# Side-chain changes in an antibody Fv directed at a DUF2887 protein

The target was the DUF2887 domain-containing protein of *Gongylonema pulchrum*.

Target sequence: MEDLAEKIRKDTQSTTALTAQEKSALQKMEDIGKNSGLTVRQQVDQVKAIFNALSETEQQKIRDFLRSELPPRPSPPPQ

Starting Fv, with heavy (HC) and light (LC) chains each numbered sequentially: VH: EVQLVESGGGLVQPGGSLRLSCAASGFHIGRYLMHWVRQAPGKGLEWVASIFPIKSIKSYADSVKGRFTISADTSKNTAYLQMNSLRAEDTAVYYCARGEFVLNIGLYFGLDYWGQGTLVTVSS VL: DIQMTQSPSSLSASVGDRVTITCRASQSIGYDLAWYQQKPGKAPKLLIYSASSLESGVPSRFSGSRSGTDFTLTISSLQPEDFATYYCQQDFDGLLTFGQGTKVEIK

Co-folded model of the target and the binder:
């Protein structure tokens, strides 16, 4: 399903876990990923430039937010 | 259920070549970073290479750059490591592992699934 | 390049002991650190990601913490099944670097 990207976009707007600057950066990254006028390489390069310009604390908060948006990983079966 | 199965290891002479495969099931490799990590006998873990298959974004450790090529075939849900100009120090168990890739960046949530490894022995 | 210095290289402890393993990064990496457990003949298993987040299915006796560039894995009460080698790993720069490993032996 393509719903993950839409879920992240909606939850970015409403979350209380991120500052306005963190939300703005994340929204720009989401917009770049949807821009059909860019090659895949251009999308990756531009998204990484925004993310890497953030402080390490800001990067960690965005990582935590995005991890909470993903399904939980299942436990590995016993070996 | 997520599984990664490596194959293609074996005994090869120095200067030789091998191609390793990592067949994935239970997920689509196009949405993940796929990695090769090796472990020489009695030694620690060493990262070798990574690929984001759908976008063919690749990275390599300096120790293998120019000799190894990572690739993927999303239609077969399989990642590959082409190893050329093999040296004795390339002798190791080679593991395949996956990591998250979201918003067109690599995000660090760890390497959550690993295969059981395939042994490569480079010896005359 | 980012170097990860792990200590100690080995330790022996009794069942029930509190065990602490450390990794030091050669530069700031934020919280981009994971811990793995590896038993002989087996693939590594993820324990902790993002420095302190416990992976699903991992016992709560395992925990991770950060102080600057120093990262710590703690086993609050060592169990017989915790005999293994432990590795830290960073991915701040996309070049994945592992620590040298810490072998934990049960007395």
């Amino acid at each position: 399903m393509e719903d993950l990207a839409e879920k992240i976009r909606k939850d970015t707007q409403s979350t209380t876990a991120l500052t306005a600057q963190e939300k703005s950066a994340l929204q720009k990254m989401e917009d770049i990923g949807k821009n059909s006028g860019l090659t895949v390489r251009q999308q990756v390069d531009q998204v990484k430039a925004i993310f890497n310009a953030l402080s390490e604390t800001e990067q960690q908060k965005i990582r935590d937010f995005l991890r909470s948006e993903l399904p939980p990983r299942p436990s590995p079966p016993p070996q | 259920e997520v599984q990664l199965v490596e194959s293609g290891g074996g005994l090869v002479q120095p200067g030789g070549s091998l191609r390793l495969s990592c067949a994935a099931s239970g997920f689509h490799i196009g949405r993940y970073l796929m990695h090769w990590v090796r472990q020489a006998p009695g030694k620690g873990l060493e990262w070798v290479a990574s690929i984001f298959p759908i976008k063919s974004i690749k990275s390599y450790a300096d120790s293998v750059k120019g000799r190894f090529t990572i690739s993927a075939d999303t239609s077969k849900n399989t990642a590959y490591l082409q190893m050329n100009s093999l040296r004795a120090e390339d002798t190791a168990v080679y593991y395949c592992a996956r990591g998250e890739f979201v918003l067109n960046i690599g995000l660090y949530f760890g390497l959550d699934y690993w295969g059981q490894g395939t042994l490569v022995t480079v010896s005359s | 390049d980012i170097q990860m210095t792990q200590s100690p290289s080995s330790l022996s402890a009794s069942v029930g002991d509190r065990v602490t393993i450390t990794c030091r990064a050669s530069q700031s990496i934020g919280y981009d650190l994971a811990w793995y457990q590896q038993k002989p003949g087996k693939a590594p298993k993820l324990l902790i990601y993002s420095a302190s987040s416990l992976e699903s299915g991992v016992p709560s006796r395992f925990s991770g913490s950060r102080s600057g560039t120093d990262f710590t894995l703690t086993i609050s009460s060592l169990q017989p099944e915790d005999f293994a080698t432990y590795y830290c790993q960073q991915d701040f720069d996309g070049l994945l670097t592992f620590g040298q490993g810490t072998k934990v032996e049960i007395k």

All complexes were modelled, so structures and binding outcomes alike were predictions rather than measurements.

## HC I57F

HC Ile57 in CDR-H2 only grazed target Val44. Replacing it with phenylalanine made little difference to predicted binding, and the starting design was retained. The ring rested on target Val40, but hydrogen bonds to target Gln43 and Arg73 disappeared elsewhere, perhaps offsetting the added packing.

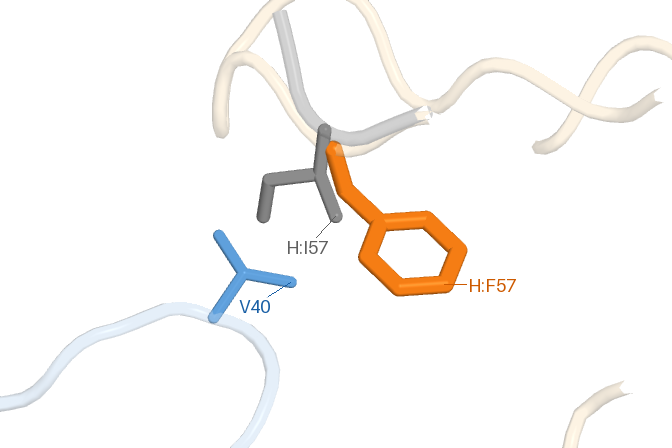
HC I57F beside target Val40, with the old side chain gray, the new one orange and target residues blue. Only one of the repeated predictions is pictured each time, with dashes for its possible hydrogen bonds; some don't hold up in repeat predictions, and the text doesn't count them.

## HC L107I and Y108T

In CDR-H3, HC Leu107 lay against target Phe51, Arg63 and Leu66, while HC Tyr108 brushed Arg63. Tighter binding was computed for this pair, and both changes were kept. HC Ile107 still contacted Phe51 and Leu66, and HC Thr108 had no steady partner. The pose shifted, bringing HC Ile105 onto target Leu26 and Glu30, so the benefit may have come from reseating the loop.

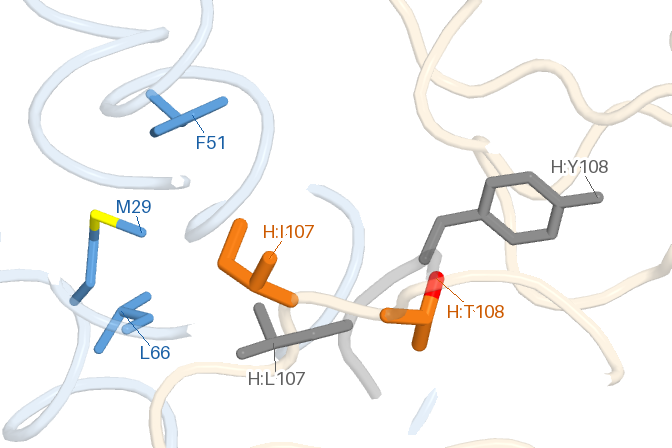
HC L107I and Y108T with target Met29, Phe51 and Leu66.

## HC G26Y and I105V, LC D93G

HC Ile105 contacted target Leu26, Glu30 and Leu66, LC Asp93 skimmed target Arg41, and HC Gly26 had no regular contact. Predicted binding deteriorated, and the mutant was dropped. HC Val105 kept its partners and added target Met29, while HC Asn104 left target Gly33. These contacts did not clearly explain the decline.

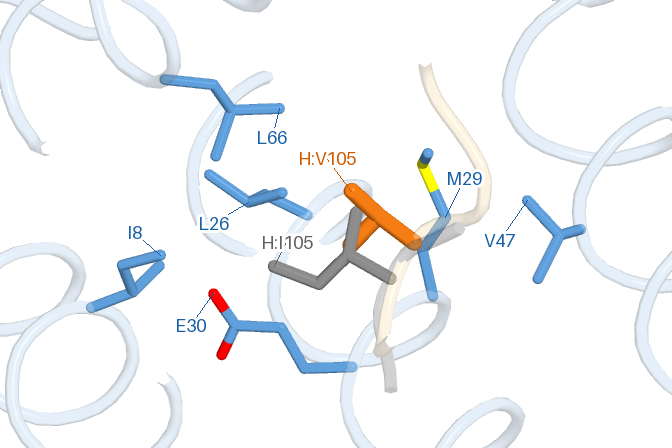
HC I105V among target Ile8, Leu26, Met29, Glu30, Val47 and Leu66.

## HC F27I and I107A, LC S50N and G94S

HC Ile107 sat on target Phe51 and Leu66, and LC Ser50 on target Arg63; HC Phe27 and LC Gly94 lacked steady contacts. The mutant was a predicted loss for binding and was discarded. It could not be placed reliably on the target. Alanine may have left a hydrophobic gap, although that change was not isolated.

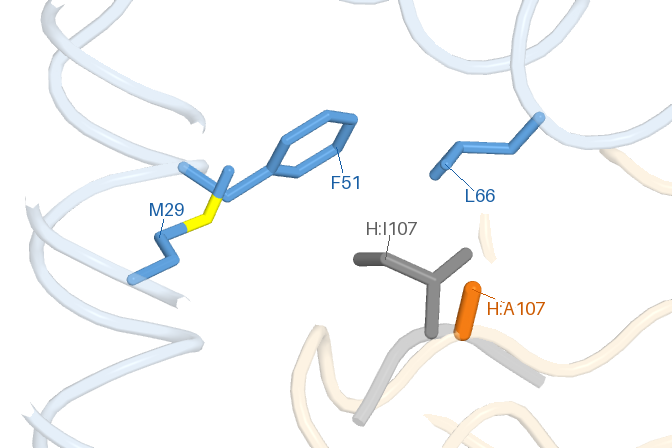
HC I107A with target Met29, Phe51 and Leu66.

## HC R31M and F109V, LC D32Y

HC Arg31 touched target Met1, HC Phe109 covered target Leu66, Arg67 and Leu70, and LC Asp32 formed a salt bridge with target Lys48. Far weaker binding was computed, and none of the changes was kept. The pose became uncertain, plausibly because a broad aromatic contact and a charge pair were removed together.

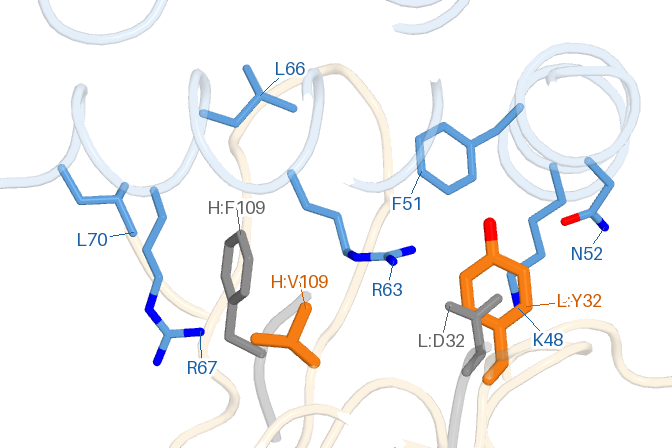
HC F109V and LC D32Y near target Lys48, Arg63, Leu66, Arg67 and Leu70.

## HC G30N and I57L, LC Y49R and S56T

HC Ile57 now lay on target Val40, while HC Gly30, LC Tyr49 and LC Ser56 grazed target Met1, Arg67 and Arg73, respectively. Modelled binding deteriorated, leaving the best design so far unchanged. No dependable pose emerged. Repulsion between LC Arg49 and target Arg67 was one possible cause.

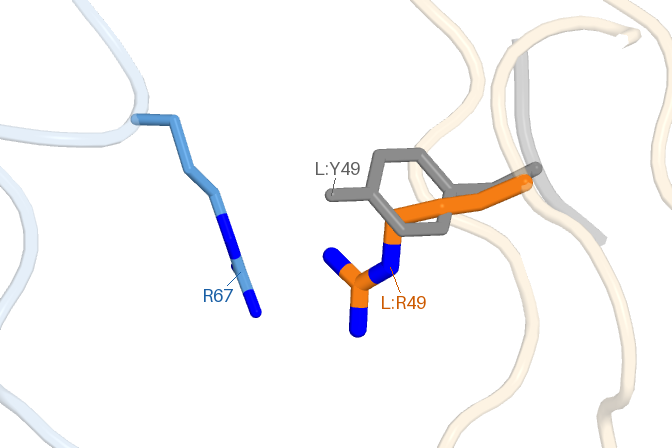
LC Y49R, overlaid on the earlier pose, beside target Arg67.

## HC G106F

HC Gly106 in CDR-H3 made no lasting contact with the target. Phenylalanine here was a predicted gain for binding and was carried forward. The ring packed against target Gly33, Gln43, Val44 and Val47. The gain belonged to this single change and probably reflected burial of a largely nonpolar helical surface that glycine could not cover.

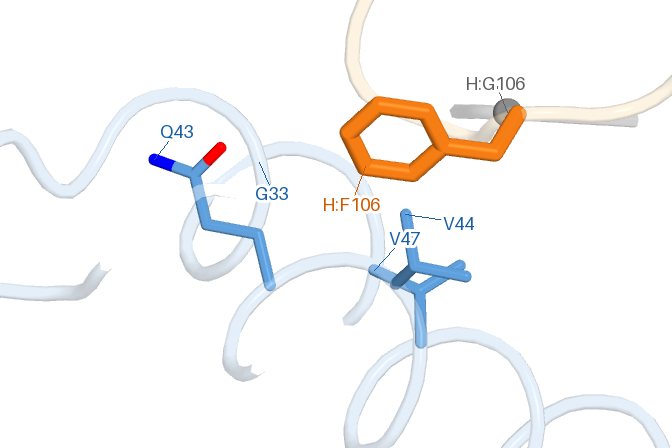
HC G106F with target Gly33, Gln43, Val44 and Val47.

## HC F109M and Y113A, LC Y31D and S53T

HC Phe109 covered target Leu66, Arg67 and Leu70, and HC Tyr113 hydrogen-bonded to the backbone of target Pro74. LC Tyr31 engaged target Glu56, Gln59 and Arg63, while LC Ser53 brushed target Gln60. Computed binding was much weaker, and the mutant was rejected. Its placement was unreliable, but lost HC aromatic contacts or a new negative charge near Glu56 could have contributed.

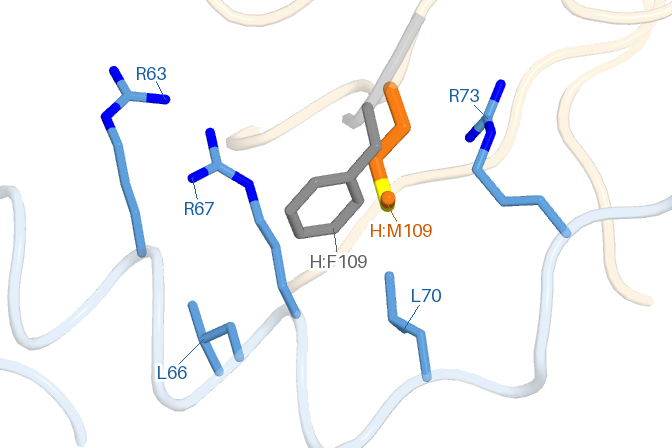
HC F109M with target Arg63, Leu66, Arg67, Leu70 and Arg73.

## LC F92D

LC Phe92 in CDR-L3 leaned on target Lys48. With aspartate there, predicted binding declined, and phenylalanine was retained. LC Asp92 found no steady partner, and LC Asp93 came close to the like-charged target Asp45. Lost packing and repulsion probably both counted against this loop sequence.

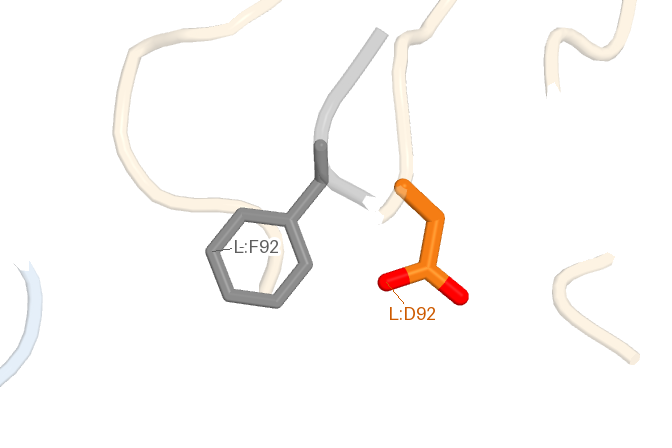
LC F92D, with no target residue close enough to be drawn.

## HC E100D

HC Glu100 in CDR-H3 formed salt bridges with target Arg67 and Arg73 and contacted target Leu70. Shortening it was essentially neutral for predicted binding, and the change was not adopted. HC Asp100 lost both bridges, but LC Glu55 paired with Arg67 and LC Tyr49 packed against it, possibly compensating.

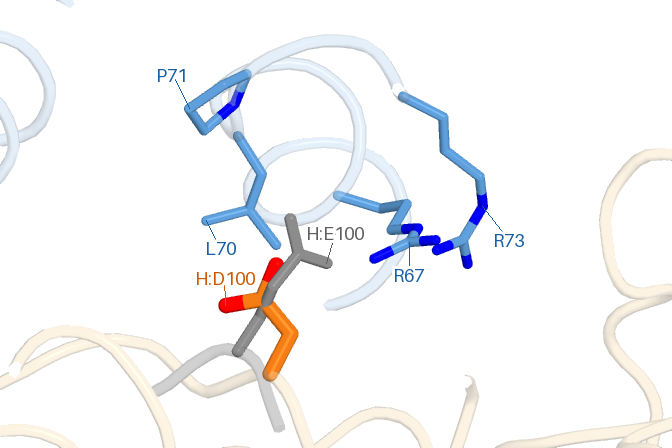
HC E100D near target Arg67, Leu70, Pro71 and Arg73.

## LC Y31G

LC Tyr31 in CDR-L1 hydrogen-bonded to target Glu56 and also lay against target Gln59 and Arg63. Tighter binding was computed for the glycine mutant, which became the best design so far. Glycine itself made little contact, but LC Asp32 gained a salt bridge to Arg63, the LC Gly30 backbone bonded to the same arginine, and LC Ser28 bonded to target Asn52. Removing the ring apparently let its neighbours reach these polar partners.

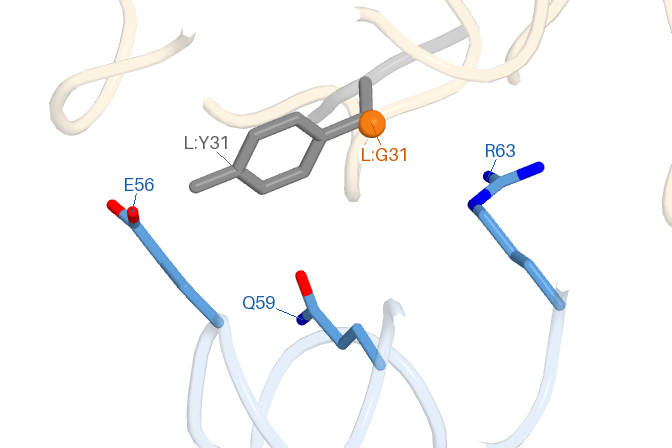
LC Y31G with target Glu56, Gln59 and Arg63.

## HC I57F, E100D and I105T

HC Ile57 touched target Val40, HC Glu100 bridged target Arg67 and Arg73, and HC Ile105 touched target Leu26. Predicted binding improved, and all three changes were kept. HC Phe57 stayed on Val40, HC Asp100 kept the Arg67 bridge, and HC Thr105 met target Met29 and Leu66. HC Lys55 gained hydrogen bonds to target Gln43 and the Gly33 backbone, suggesting a better-seated CDR-H2. I57F and E100D had each been neutral, but in earlier backgrounds, so I105T could not take sole credit.

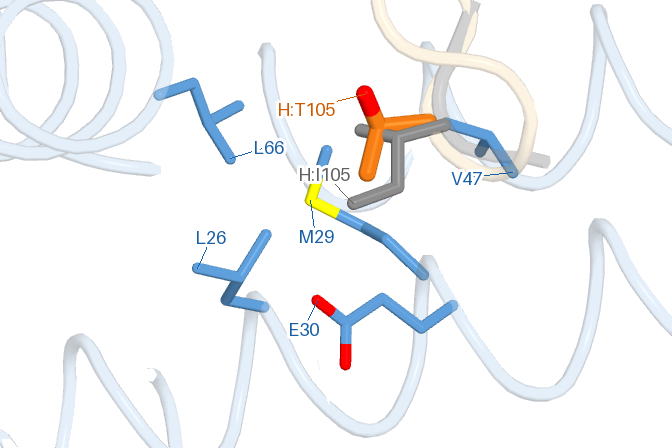
HC I105T among target Leu26, Met29, Glu30, Val47 and Leu66.

## HC N104S, LC S52T

HC Asn104 rested on target Glu30, Gly33 and Lys34, whereas LC Ser52 scarcely reached target Gln60. The pair was a loss for modelled binding and was set aside. HC Ser104 contacted only Glu30, and HC Phe106 left target Val47. LC Thr52 remained peripheral, so reduced CDR-H3 packing seemed the likelier cause.

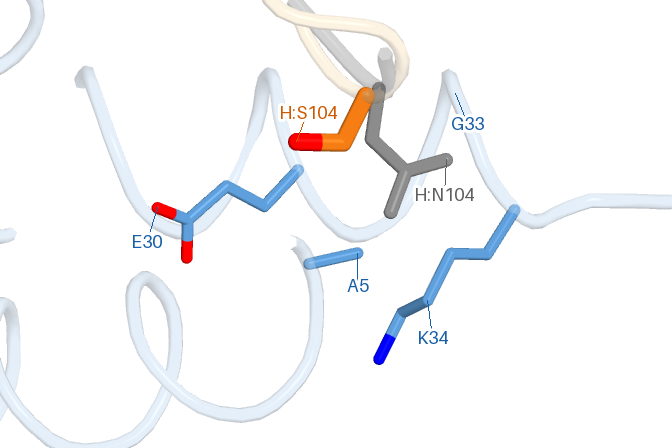
HC N104S with target Ala5, Glu30, Gly33 and Lys34.

## HC F101Y, F106I and T108P, LC G30E

HC Phe101 touched target Met1, and HC Phe106 spanned target Val40, Gln43, Val44 and Val47. HC Thr108 grazed target Arg63, to which the LC Gly30 backbone hydrogen-bonded. Far weaker binding was computed, and the mutant was discarded. HC Tyr101 lost Met1, HC Ile106 retained only Gln43 and Val44, and LC Glu30 lost the Arg63 bond. LC Arg66 also approached target Arg63. Poorer packing, repulsion and a proline-constrained loop may all have contributed.

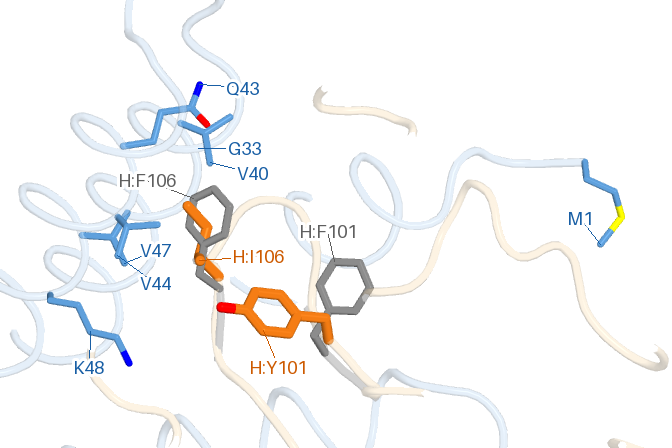
HC F106I and F101Y near target Met1, Val40, Gln43, Val44 and Val47.

## HC I107V

HC Ile107 nestled among target Met29, Phe51, Arg63 and Leu66. Predicted binding held roughly steady with valine, and isoleucine stayed. HC Val107 contacted only Leu66, while the LC Gly30 backbone gained a bond to target Asn52. A smaller branched side chain appeared tolerable here.

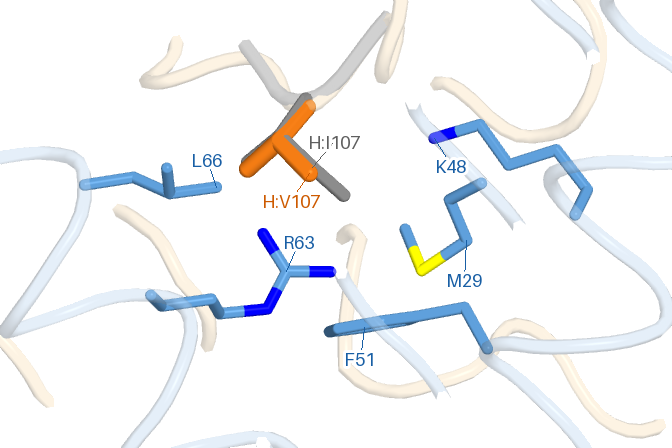
HC I107V with target Met29, Lys48, Phe51, Arg63 and Leu66.

## LC S56R, F92D, D93T and G94L

LC Phe92 contacted target Lys48 and Asn52, and the LC Asp93 backbone bonded to target Arg41; LC Ser56 and Gly94 had no steady partners. The combination was a predicted gain for binding and was adopted. LC Arg56 bonded to the backbone of target Arg73, LC Asp92 bonded to Asn52, LC Thr93 packed against Lys48, and LC Leu94 reached target Val44. F92D had been unfavourable alone, and replacing the neighbouring aspartate may have avoided repulsion from target Asp45. No single change could be credited.

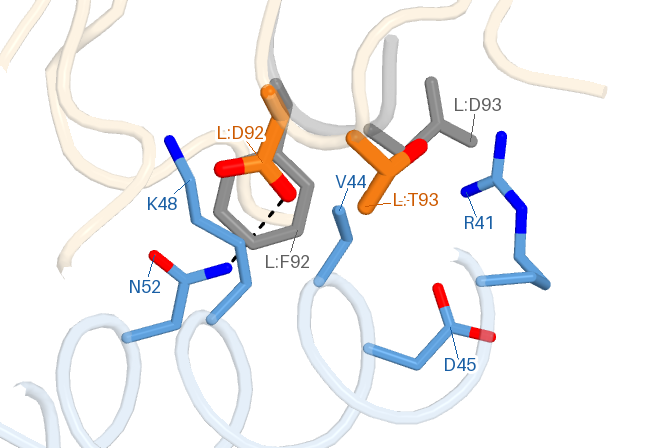
LC F92D and D93T with target Arg41, Val44, Asp45, Lys48 and Asn52.

## Final design and target preferences

That mutant was the best overall, with a confidently modelled interface and far better predicted binding than the start. It carried HC I57F, E100D, I105T, G106F, L107I and Y108T, plus LC Y31G, S56R, F92D, D93T and G94L.

Final sequence: VH: EVQLVESGGGLVQPGGSLRLSCAASGFHIGRYLMHWVRQAPGKGLEWVASIFPIKSFKSYADSVKGRFTISADTSKNTAYLQMNSLRAEDTAVYYCARGDFVLNTFITFGLDYWGQGTLVTVSS VL: DIQMTQSPSSLSASVGDRVTITCRASQSIGGDLAWYQQKPGKAPKLLIYSASSLERGVPSRFSGSRSGTDFTLTISSLQPEDFATYYCQQDDTLLLTFGQGTKVEIK

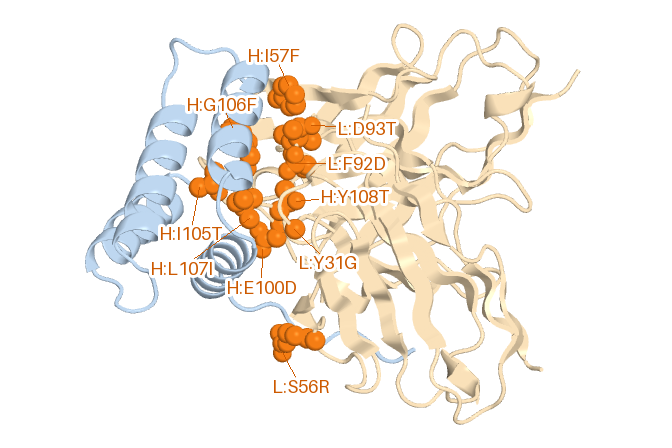
The final complex, with the target pale blue, the binder pale orange and side chains differing from the start as orange spheres.

The predictions favoured a hydrophobic CDR-H3 laid across the target helices: phenylalanine at HC 106 over target Val44 and Val47, a branched aliphatic residue at HC 107 beside target Leu66, and probably an aromatic ring at HC 109 on target Leu66 and Leu70.

Around this core, they favoured acidic residues at HC 100, HC 112, LC 32 and LC 55, facing target Lys48, Arg63, Arg67 and Arg73. Glycine was preferred to tyrosine at LC 31, and Asp-Thr-Leu suited LC 92–94 as a set.

The models argued against adjacent aspartates in CDR-L3 near target Asp45. On the less certain evidence of combined changes, they also disfavoured trimming HC Asn104, replacing the HC 106 or 109 rings, cutting HC 107 to alanine, removing LC Asp32, or placing arginine at LC 49 beside target Arg67.